A nanobody against a CheY-like response regulator from Methanocella

The surface this nanobody covers centres on one helix of the target, a CheY-like response regulator from Methanocella, and spreads onto nearby loops, a strand and a second helix. It mixes exposed hydrocarbon side chains with charged and polar ones. The structures and binding effects described here all come from computation, and none has been measured.

Target sequence: MPMIECSPACRVGIAIVEDEKELVKVYEKAFSRRKIEICFIAYDGLEAVKLYLSCTPRPHAVLMDYRLPIMNGLEATSEIKKIDPEAKVIFLSADVSVRDDAMKAGAFAFLKKPASLKEILDTVQKALGRIPAV

Starting nanobody: QVQLQESGGGLVQAGGSLRLSCAASGRTFSRYTMGWFRQAPGKEREFVAAVRADDGSTYNADSVKGRFTISRDNAKNTVSLQMNSLKPEDTAVYYCAAIRPPPGSHRLTEYWGQGTQVTVSS

This is the structural model for those sequences.
């Protein structure tokens, strides 16, 4: 089978998947201060999948809230990992009982809500390779 | 603007096959990731299959993996969905979609067909 496509080599910043618009604004400001580019913003899980299916370049990491309308964050994580097995999904949930499911779906990390902005930023920077994951 | 029209829906017995087709009008077809989505009564619209604009890679939802095959023909501006081994739970309205985020934008540009009914009987 001839290879007619170029591998997308570059990735850009982070995708934010969060239905609370005011929280998205907080993340945008925090990421801007750290020079972290935002690849896309999705307000539900299905929108995240549609954006992931169509975006070029892809994000380095995805900040994924669990409770989302239409398609929850667990379902969206599963679909994104199939599209991009190297996607680094940082899963956020107030419900710790879904931690094992999130890790089985391929999440890079799980953060219990409420998580401080510092915890989120530290985890994002690990996913971006800016600081060691250990 | 992009206009999409689905065809090929209908009634089929479980275990049967059906081929959906989606004709796109507009000169920008090759720039769009093309997809099939479906919505069963009382459920949210869900992803079925997609083919990327840039590299032609295809993706299927788990519920249809191994049974459905998406393909696109940029010369004819069409996308198709071959559906094999159909099950009653595949019953839904199937929608063709053209999706693209504009460069440097957080917004999704999307166009949808009006849908075609697929009914799988026992």
């Amino acid at each position: 089978m001839p290879m007619i496509e170029c591998s997308p080599a570059c990735r850009v910043g982070i995708a934010i998947v969060e239905d609370e618009k005011e929280l998205v604004k907080v993340y945008e400001k925090a990421f801007s201060r750290r020079k972290i580019e935002i690849c896309f913003i999705a307000y539900d899980g299905l929108e995240a999948v549609k954006l992931y299916l169509s975006c070029t370049p892809r994000p380095h990491a995805v900040l994924m809230d669990y409770r989302l309308p239409i398609m929850n964050g667990l379902e969206a994580t599963s679909e994104i990992k199939k599209i991009d097995p190297e996607a680094k999904v940082i899963f956020l949930s107030a419900d710790v009982s879904v931690r094992d499911d999130a890790m089985k779906a391929g999440a890079f990390a799980f953060l219990k809500k409420p998580a401080s902005l510092k915890e989120i930023l530290d985890t994002v920077q690990k996913a971006l390779g800016r600081i060691p994951a250990v | 603007q992009v206009q999409l029209q689905e065809s090929g829906g209908g009634l089929v017995q479980a275990g049967g096959s059906l081929r959906l087709s989606c004709a796109a009008s507009g000169r920008t077809f090759s720039r769009y990731t093309m997809g099939w989505f479906r919505q069963a009564p009382g459920k949210e619209r869900e992803f079925v299959a997609a083919v990327r604009a840039d590299d032609g890679s295809t993706y299927n939802a788990d519920s249809v993996k191994g049974r459905f095959t998406i393909s696109r023909d940029n010369a004819k501006n069409t996308v198709s969905l071959q559906m094999n081994s159909l099950k009653p739970e595949d019953t839904a309205v199937y929608y063709c979609a053209a999706i693209r985020p504009p460069p440097g934008s957080h917004r999704l540009t999307e166009y949808w067909g009006q849908g075609t009914q697929v009914t799988v009987s026992s």

Residues are numbered sequentially along each chain, without antibody numbering conventions. Every swap is in the nanobody and is made on the best design so far, against which the variant is judged.

1. What does Arg100→Glu do in CDR3, where the arginine only grazes target Ser54? It is expected to reduce affinity, so the starting design stays. Glutamate also just grazes Ser54. Elsewhere, CDR3 picks up packing while nanobody Glu44 loses target Ile70 and nanobody Arg52 loses its hydrogen bond to target Thr56, suggesting an indirect effect.

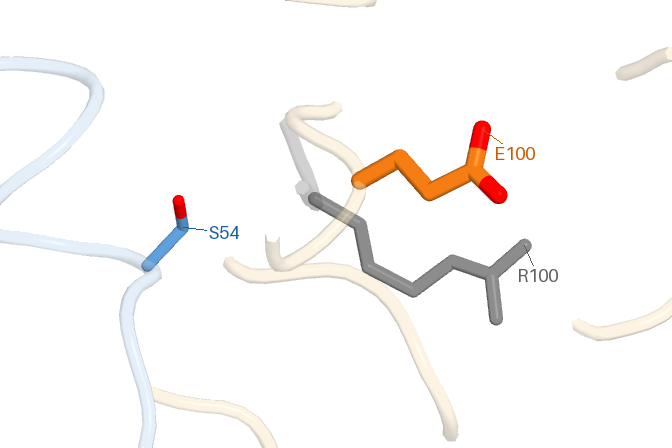
Arg100→Glu near target Ser54, with the old side chain gray, the new one orange and target residues blue. Throughout, dashed lines are the polar contacts of just the one model drawn; only those that persist from model to model count as bonds in the text.

2. CDR2's Ser57 has no steady target contact, so what comes of Ser57→Arg? The result is a predicted loss, and serine stays. The new arginine lies close to target Arg58, where the two positive charges probably repel.

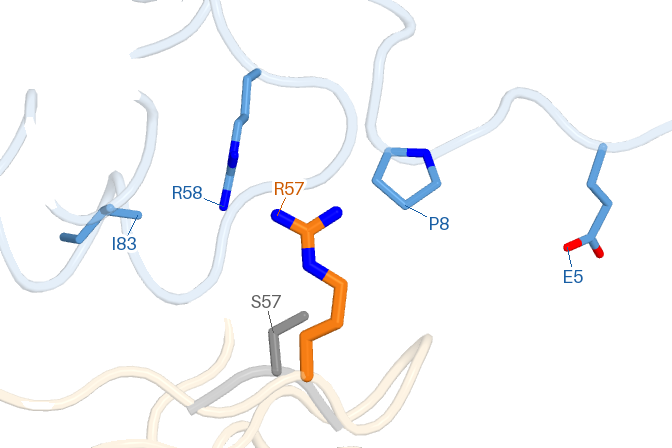
Ser57→Arg with target Glu5, Pro8, Arg58 and Ile83.

3. How do Ile99→Asp and Arg100→Tyr fare together in CDR3, where Ile99 packs against target Lys50 and Ser54 and Arg100 brushes Ser54? This variant is far less likely to bind, by the model, and is dropped. No reliable binding arrangement emerges. Replacing hydrocarbon packing with a charge at 99 may be costly, but the two effects are mixed.

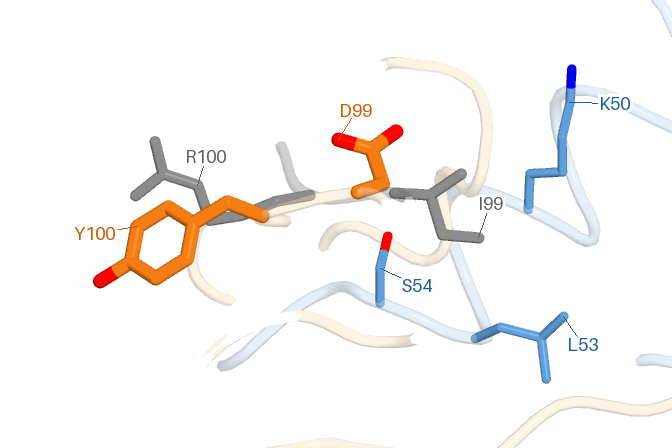
Ile99→Asp and Arg100→Tyr laid onto the earlier design's pose, with target Lys50, Leu53 and Ser54.

4. What about Arg100→Tyr alone, replacing that light touch on target Ser54? It is inferior by the score, and arginine stays. Tyrosine makes no lasting contact, which does little to explain the result. The larger loss in the previous variant points to an added cost from Asp99.

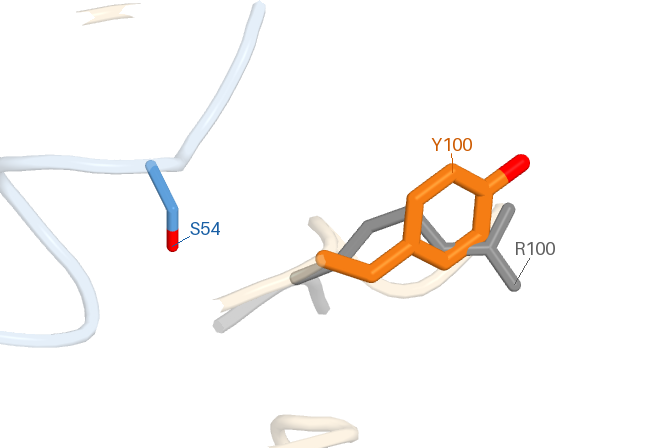
Arg100→Tyr beside target Ser54.

5. What happens with Pro101→Leu and Thr109→Glu in CDR3, where the proline rests on target Ser54 and Cys55 and the threonine has no steady partner? The pair is expected to enhance affinity, and both swaps enter the best design so far. Leu101 packs against target Phe40, Leu51 and Cys55, while Glu109 finds no partner. Reaching this hydrophobic patch is a plausible benefit, though neither swap is tested alone.

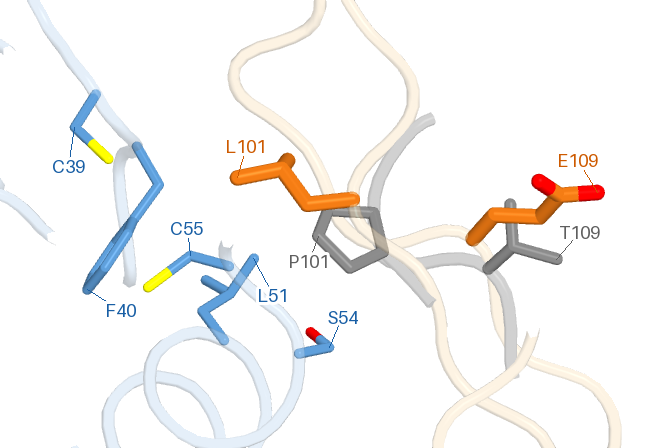
Pro101→Leu and Thr109→Glu with target Phe40, Leu51, Ser54 and Cys55.

6. Leu101 now covers that patch, and CDR3's Leu108 lies against target Lys50 and Leu51; what follows from Leu101→Phe with Leu108→Thr? A large predicted loss follows, and both leucines stay. The model cannot place the nanobody with confidence. A rigid ring at 101, reduced hydrophobic surface at 108, or both could be responsible.

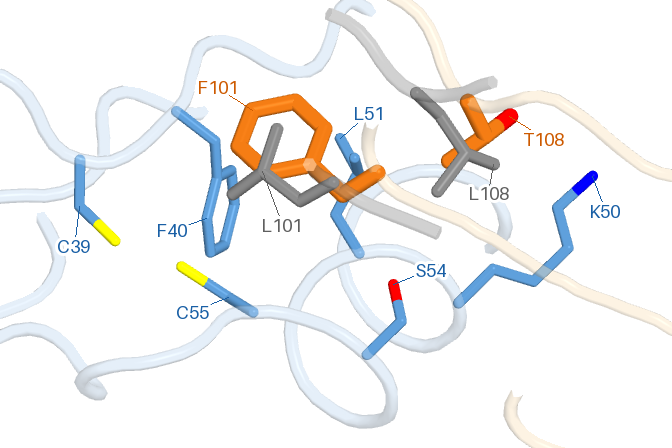
Leu101→Phe and Leu108→Thr with target Phe40, Lys50, Leu51 and Cys55.

7. What of Arg52→Leu with Leu108→Tyr? Leu108 contacts target Lys50 and Leu51, while CDR2's Arg52 hydrogen-bonds to target Thr56 and the backbone of Tyr52, Leu53 and Cys55, also touching Leu53 and lying near Arg58. The variant is far inferior by the score and is discarded. Its position on the target is unresolved. Leucine cannot supply those hydrogen bonds, and tyrosine may crowd the helix, but their shares are unknown.

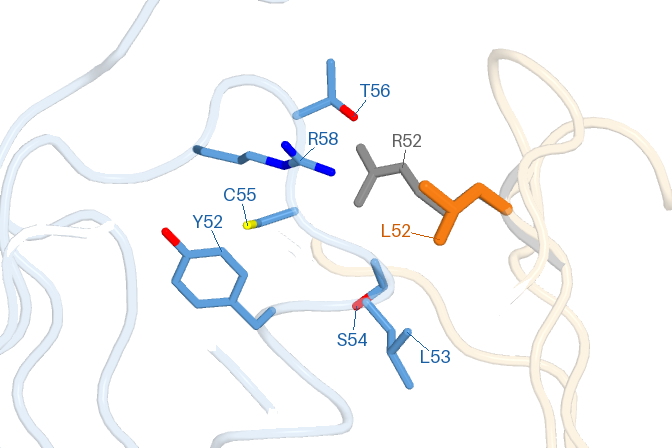
Arg52→Leu laid onto the earlier design's pose, with target Tyr52, Leu53, Cys55 and Thr56.

8. How does CDR2 respond to Arg52→Tyr and Tyr59→Glu, which replace that same arginine and a ring that packs on target Leu53 and Ile83 and hydrogen-bonds to Arg58? The pair is expected to reduce affinity sharply, and neither swap is kept. No dependable complex is predicted. Disturbing both a hydrogen-bond network and a hydrophobic contact may be too much.

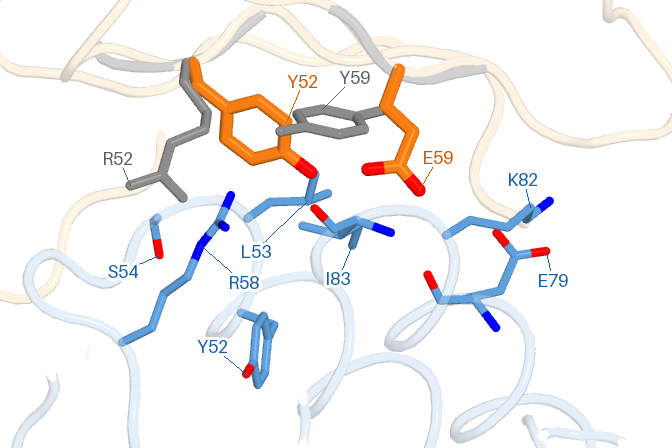
Arg52→Tyr and Tyr59→Glu laid onto the earlier design's pose, with target Leu53, Arg58 and Ile83.

9. Where does Leu101→Trp lead, given leucine's contacts with target Phe40, Leu51 and Cys55? The variant is less likely to bind, by the model, so leucine remains. Tryptophan keeps all three contacts and adds target Ser54. Touching more need not mean fitting better, and the bulky ring may sit awkwardly.

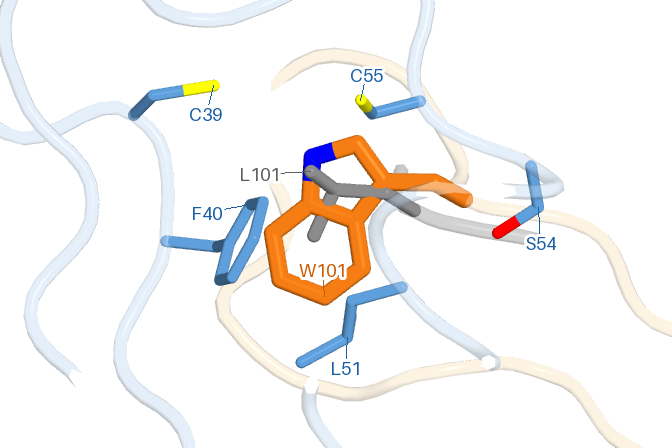
Leu101→Trp with target Phe40, Leu51, Ser54 and Cys55.

10. CDR3's His106 packs against target Ile38 and Ile41 and shares a backbone hydrogen bond with Ile41; what does His106→Lys change? It brings a predicted gain and joins the best design so far. Lysine preserves those contacts and adds a salt bridge to target Glu28. Its hydrocarbon stem probably serves the isoleucines while its charged tip reaches the acid.

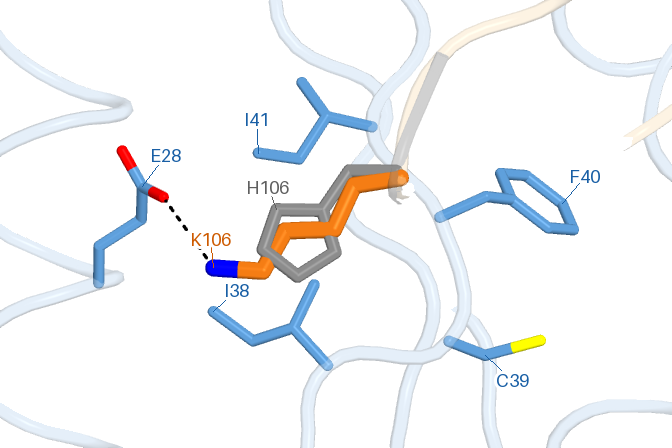
His106→Lys with target Glu28, Ile38 and Ile41.

11. What is the effect of Leu101→Asn at the contact with target Phe40, Leu51 and Cys55? The swap is expected to reduce affinity and is set aside. Asparagine touches only Leu51, and nanobody Arg52 stops packing on target Leu53. A polar amide seems poorly suited to this oily patch.

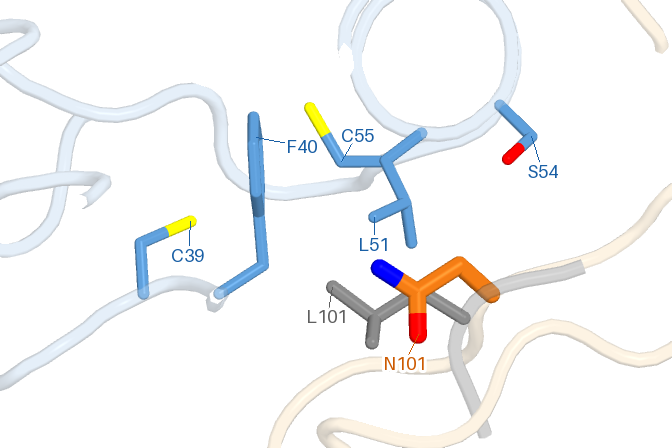
Leu101→Asn with target Phe40, Leu51 and Cys55.

12. How does Thr33→Asn fare in CDR1, where threonine packs on target Leu53 and Ser54 and hydrogen-bonds to the Leu53 backbone? It is inferior by the score, so threonine stays. Asparagine still touches Leu53 but bonds to Ser54 instead. Despite new contacts elsewhere, nanobody Phe47 loses target Leu53 and Arg52 loses two backbone hydrogen bonds, suggesting a less favorable seating on the helix.

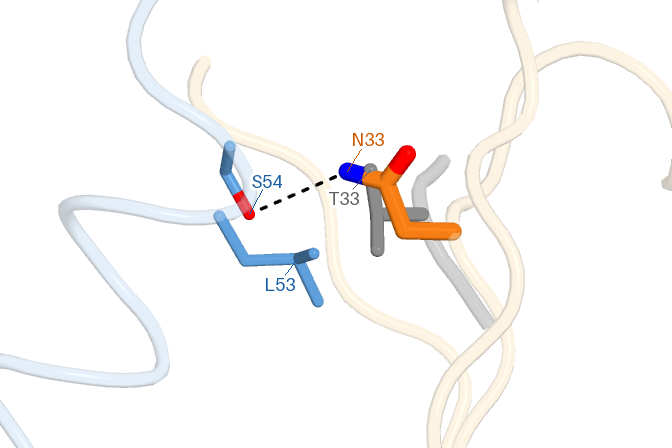
Thr33→Asn with target Leu53 and Ser54.

13. What does Arg52→Ser do, given the arginine's hydrogen bonds around the end of the target helix? By the model, the variant is less likely to bind, and it is dropped. Serine makes no steady contact, and nanobody Thr33 and Leu101 lose some of their original packing. Serine is probably too short to bridge the gap.

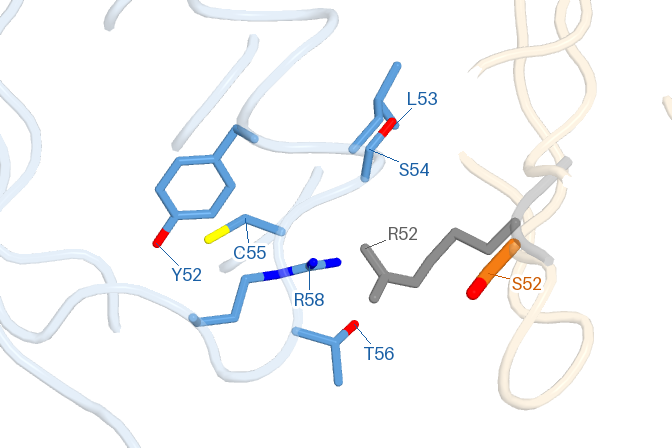
Arg52→Ser with target Tyr52, Leu53, Cys55 and Thr56.

14. Tyr59 lies on target Leu53 and Ile83 and hydrogen-bonds to Arg58, so what happens with Tyr59→Phe? Predicted affinity is about the same, and tyrosine is retained. Phenylalanine keeps the packing without the hydrogen bond, suggesting that the ring matters more than the hydroxyl.

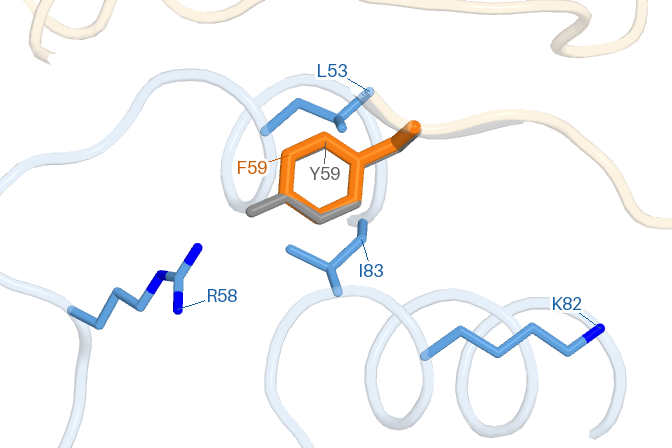
Tyr59→Phe with target Leu53, Arg58 and Ile83.

15. How does Leu101→Met compare on the patch formed by target Phe40, Leu51 and Cys55? It is a predicted loss, and leucine stays. Methionine touches the same residues, but nanobody Lys106 and Arg107 lose their hydrogen bonds to the backbone of target Ile41. The unbranched side chain may shift CDR3 away from that strand.

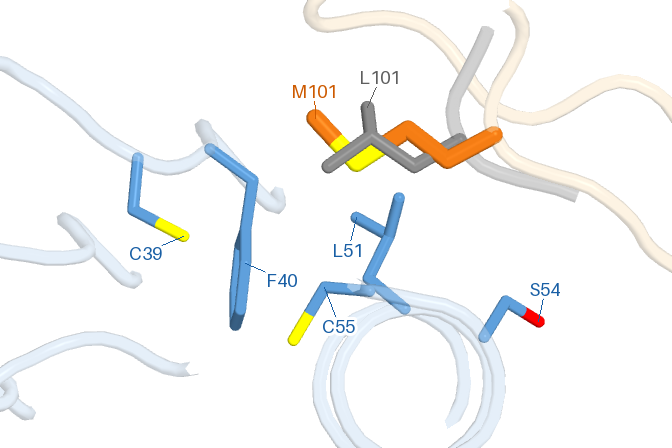
Leu101→Met with target Phe40, Leu51 and Cys55.

16. What comes of Leu108→Ile, where leucine meets target Lys50 and Leu51? This variant is superior by the score and becomes the best design so far. Isoleucine keeps both contacts and adds target Glu47, while nanobody Arg107 gains packing on target Ile41. Branching nearer the backbone may seat the loop better, although Leu101 loses target Cys55 and Arg52 loses its bond to target Tyr52.

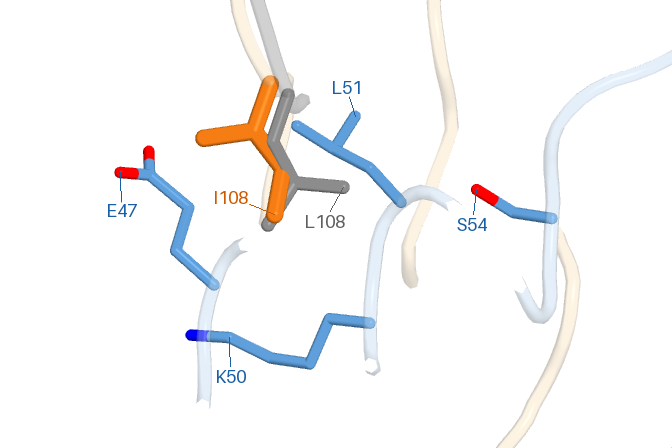
Leu108→Ile with target Glu47, Lys50 and Leu51.

17. What does Ile99→Pro do to a position that packs against target Lys50? It is expected to reduce affinity greatly, and isoleucine stays. The prediction settles on no trustworthy pose. Proline offers less reach and constrains the backbone, so it may distort CDR3 as well as lose packing.

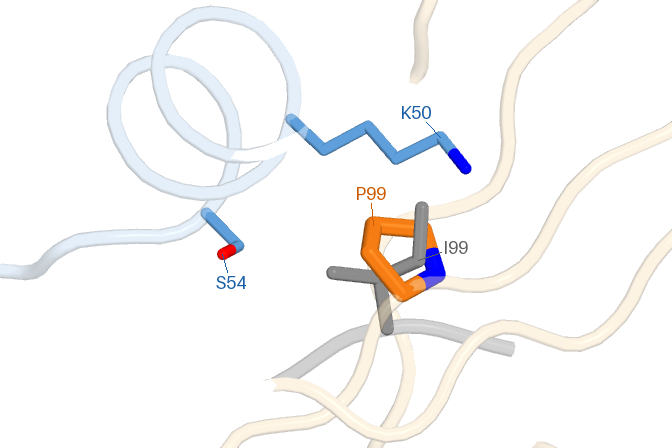
Ile99→Pro with target Lys50 and Ser54.

18. And Arg52→Asn, where arginine now hydrogen-bonds to target Thr56 and the backbone of Leu53 and Cys55? The outcome is a predicted loss, so arginine stays. Asparagine retains only the Leu53 bond, and nanobody Lys106 loses its salt bridge to target Glu28. Arginine's reach and multiple hydrogen-bond donors apparently outweigh its closeness to positive target Arg58.

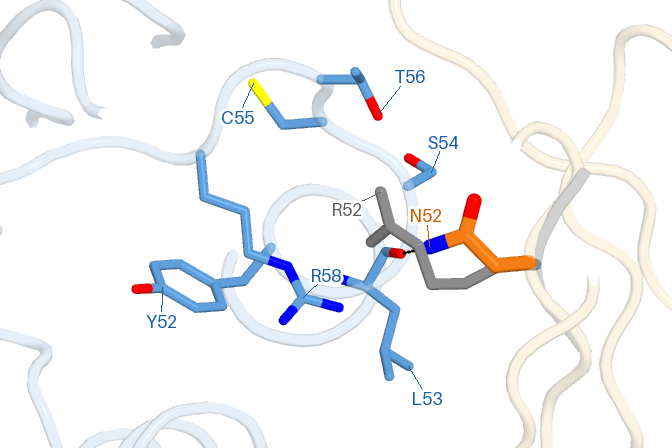
Arg52→Asn with target Leu53, Cys55, Thr56 and Arg58.

The best design overall is variant 16, carrying Pro101→Leu, His106→Lys, Leu108→Ile and Thr109→Glu. By the model, it is far more likely to bind than the starting design, and its interface is predicted with confidence.

Final nanobody: QVQLQESGGGLVQAGGSLRLSCAASGRTFSRYTMGWFRQAPGKEREFVAAVRADDGSTYNADSVKGRFTISRDNAKNTVSLQMNSLKPEDTAVYYCAAIRLPPGSKRIEEYWGQGTQVTVSS

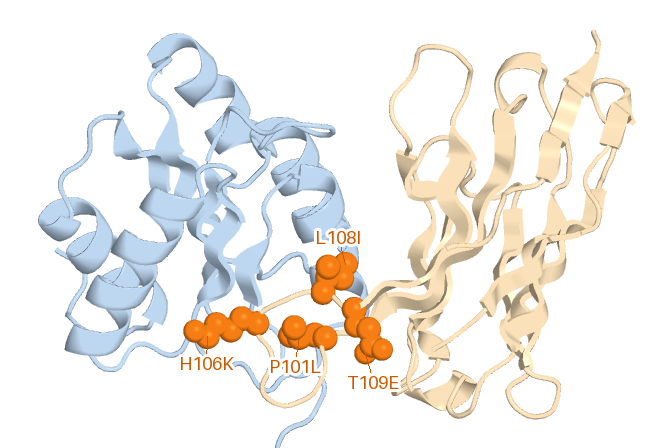
The final complex, with the target pale blue, the nanobody pale orange and side chains that differ from the start as orange spheres.

For this target, the predictions favor aliphatic CDR3 side chains of the right shape: Ile99 against target Lys50, Leu101 against Phe40 and Leu51, and Ile108 against Glu47, Lys50 and Leu51. They also favor Lys106 reaching across the target's isoleucines to Glu28, Arg52 bonding to the helix end, Thr33 beside target Ser54, and an aromatic ring at 59 over target Leu53 and Ile83. Nanobody Phe37 and Phe47 add packing, and Asp62, Arg107 and Glu110 pair with target Lys82, Glu47 and Lys50 respectively, though none of these was varied.

The predictions argue against shortening Arg52, placing arginine at 57 near target Arg58, proline at 99, asparagine at 33, glutamate or tyrosine at 100, and trading Leu101 for a bulkier, polar or unbranched side chain.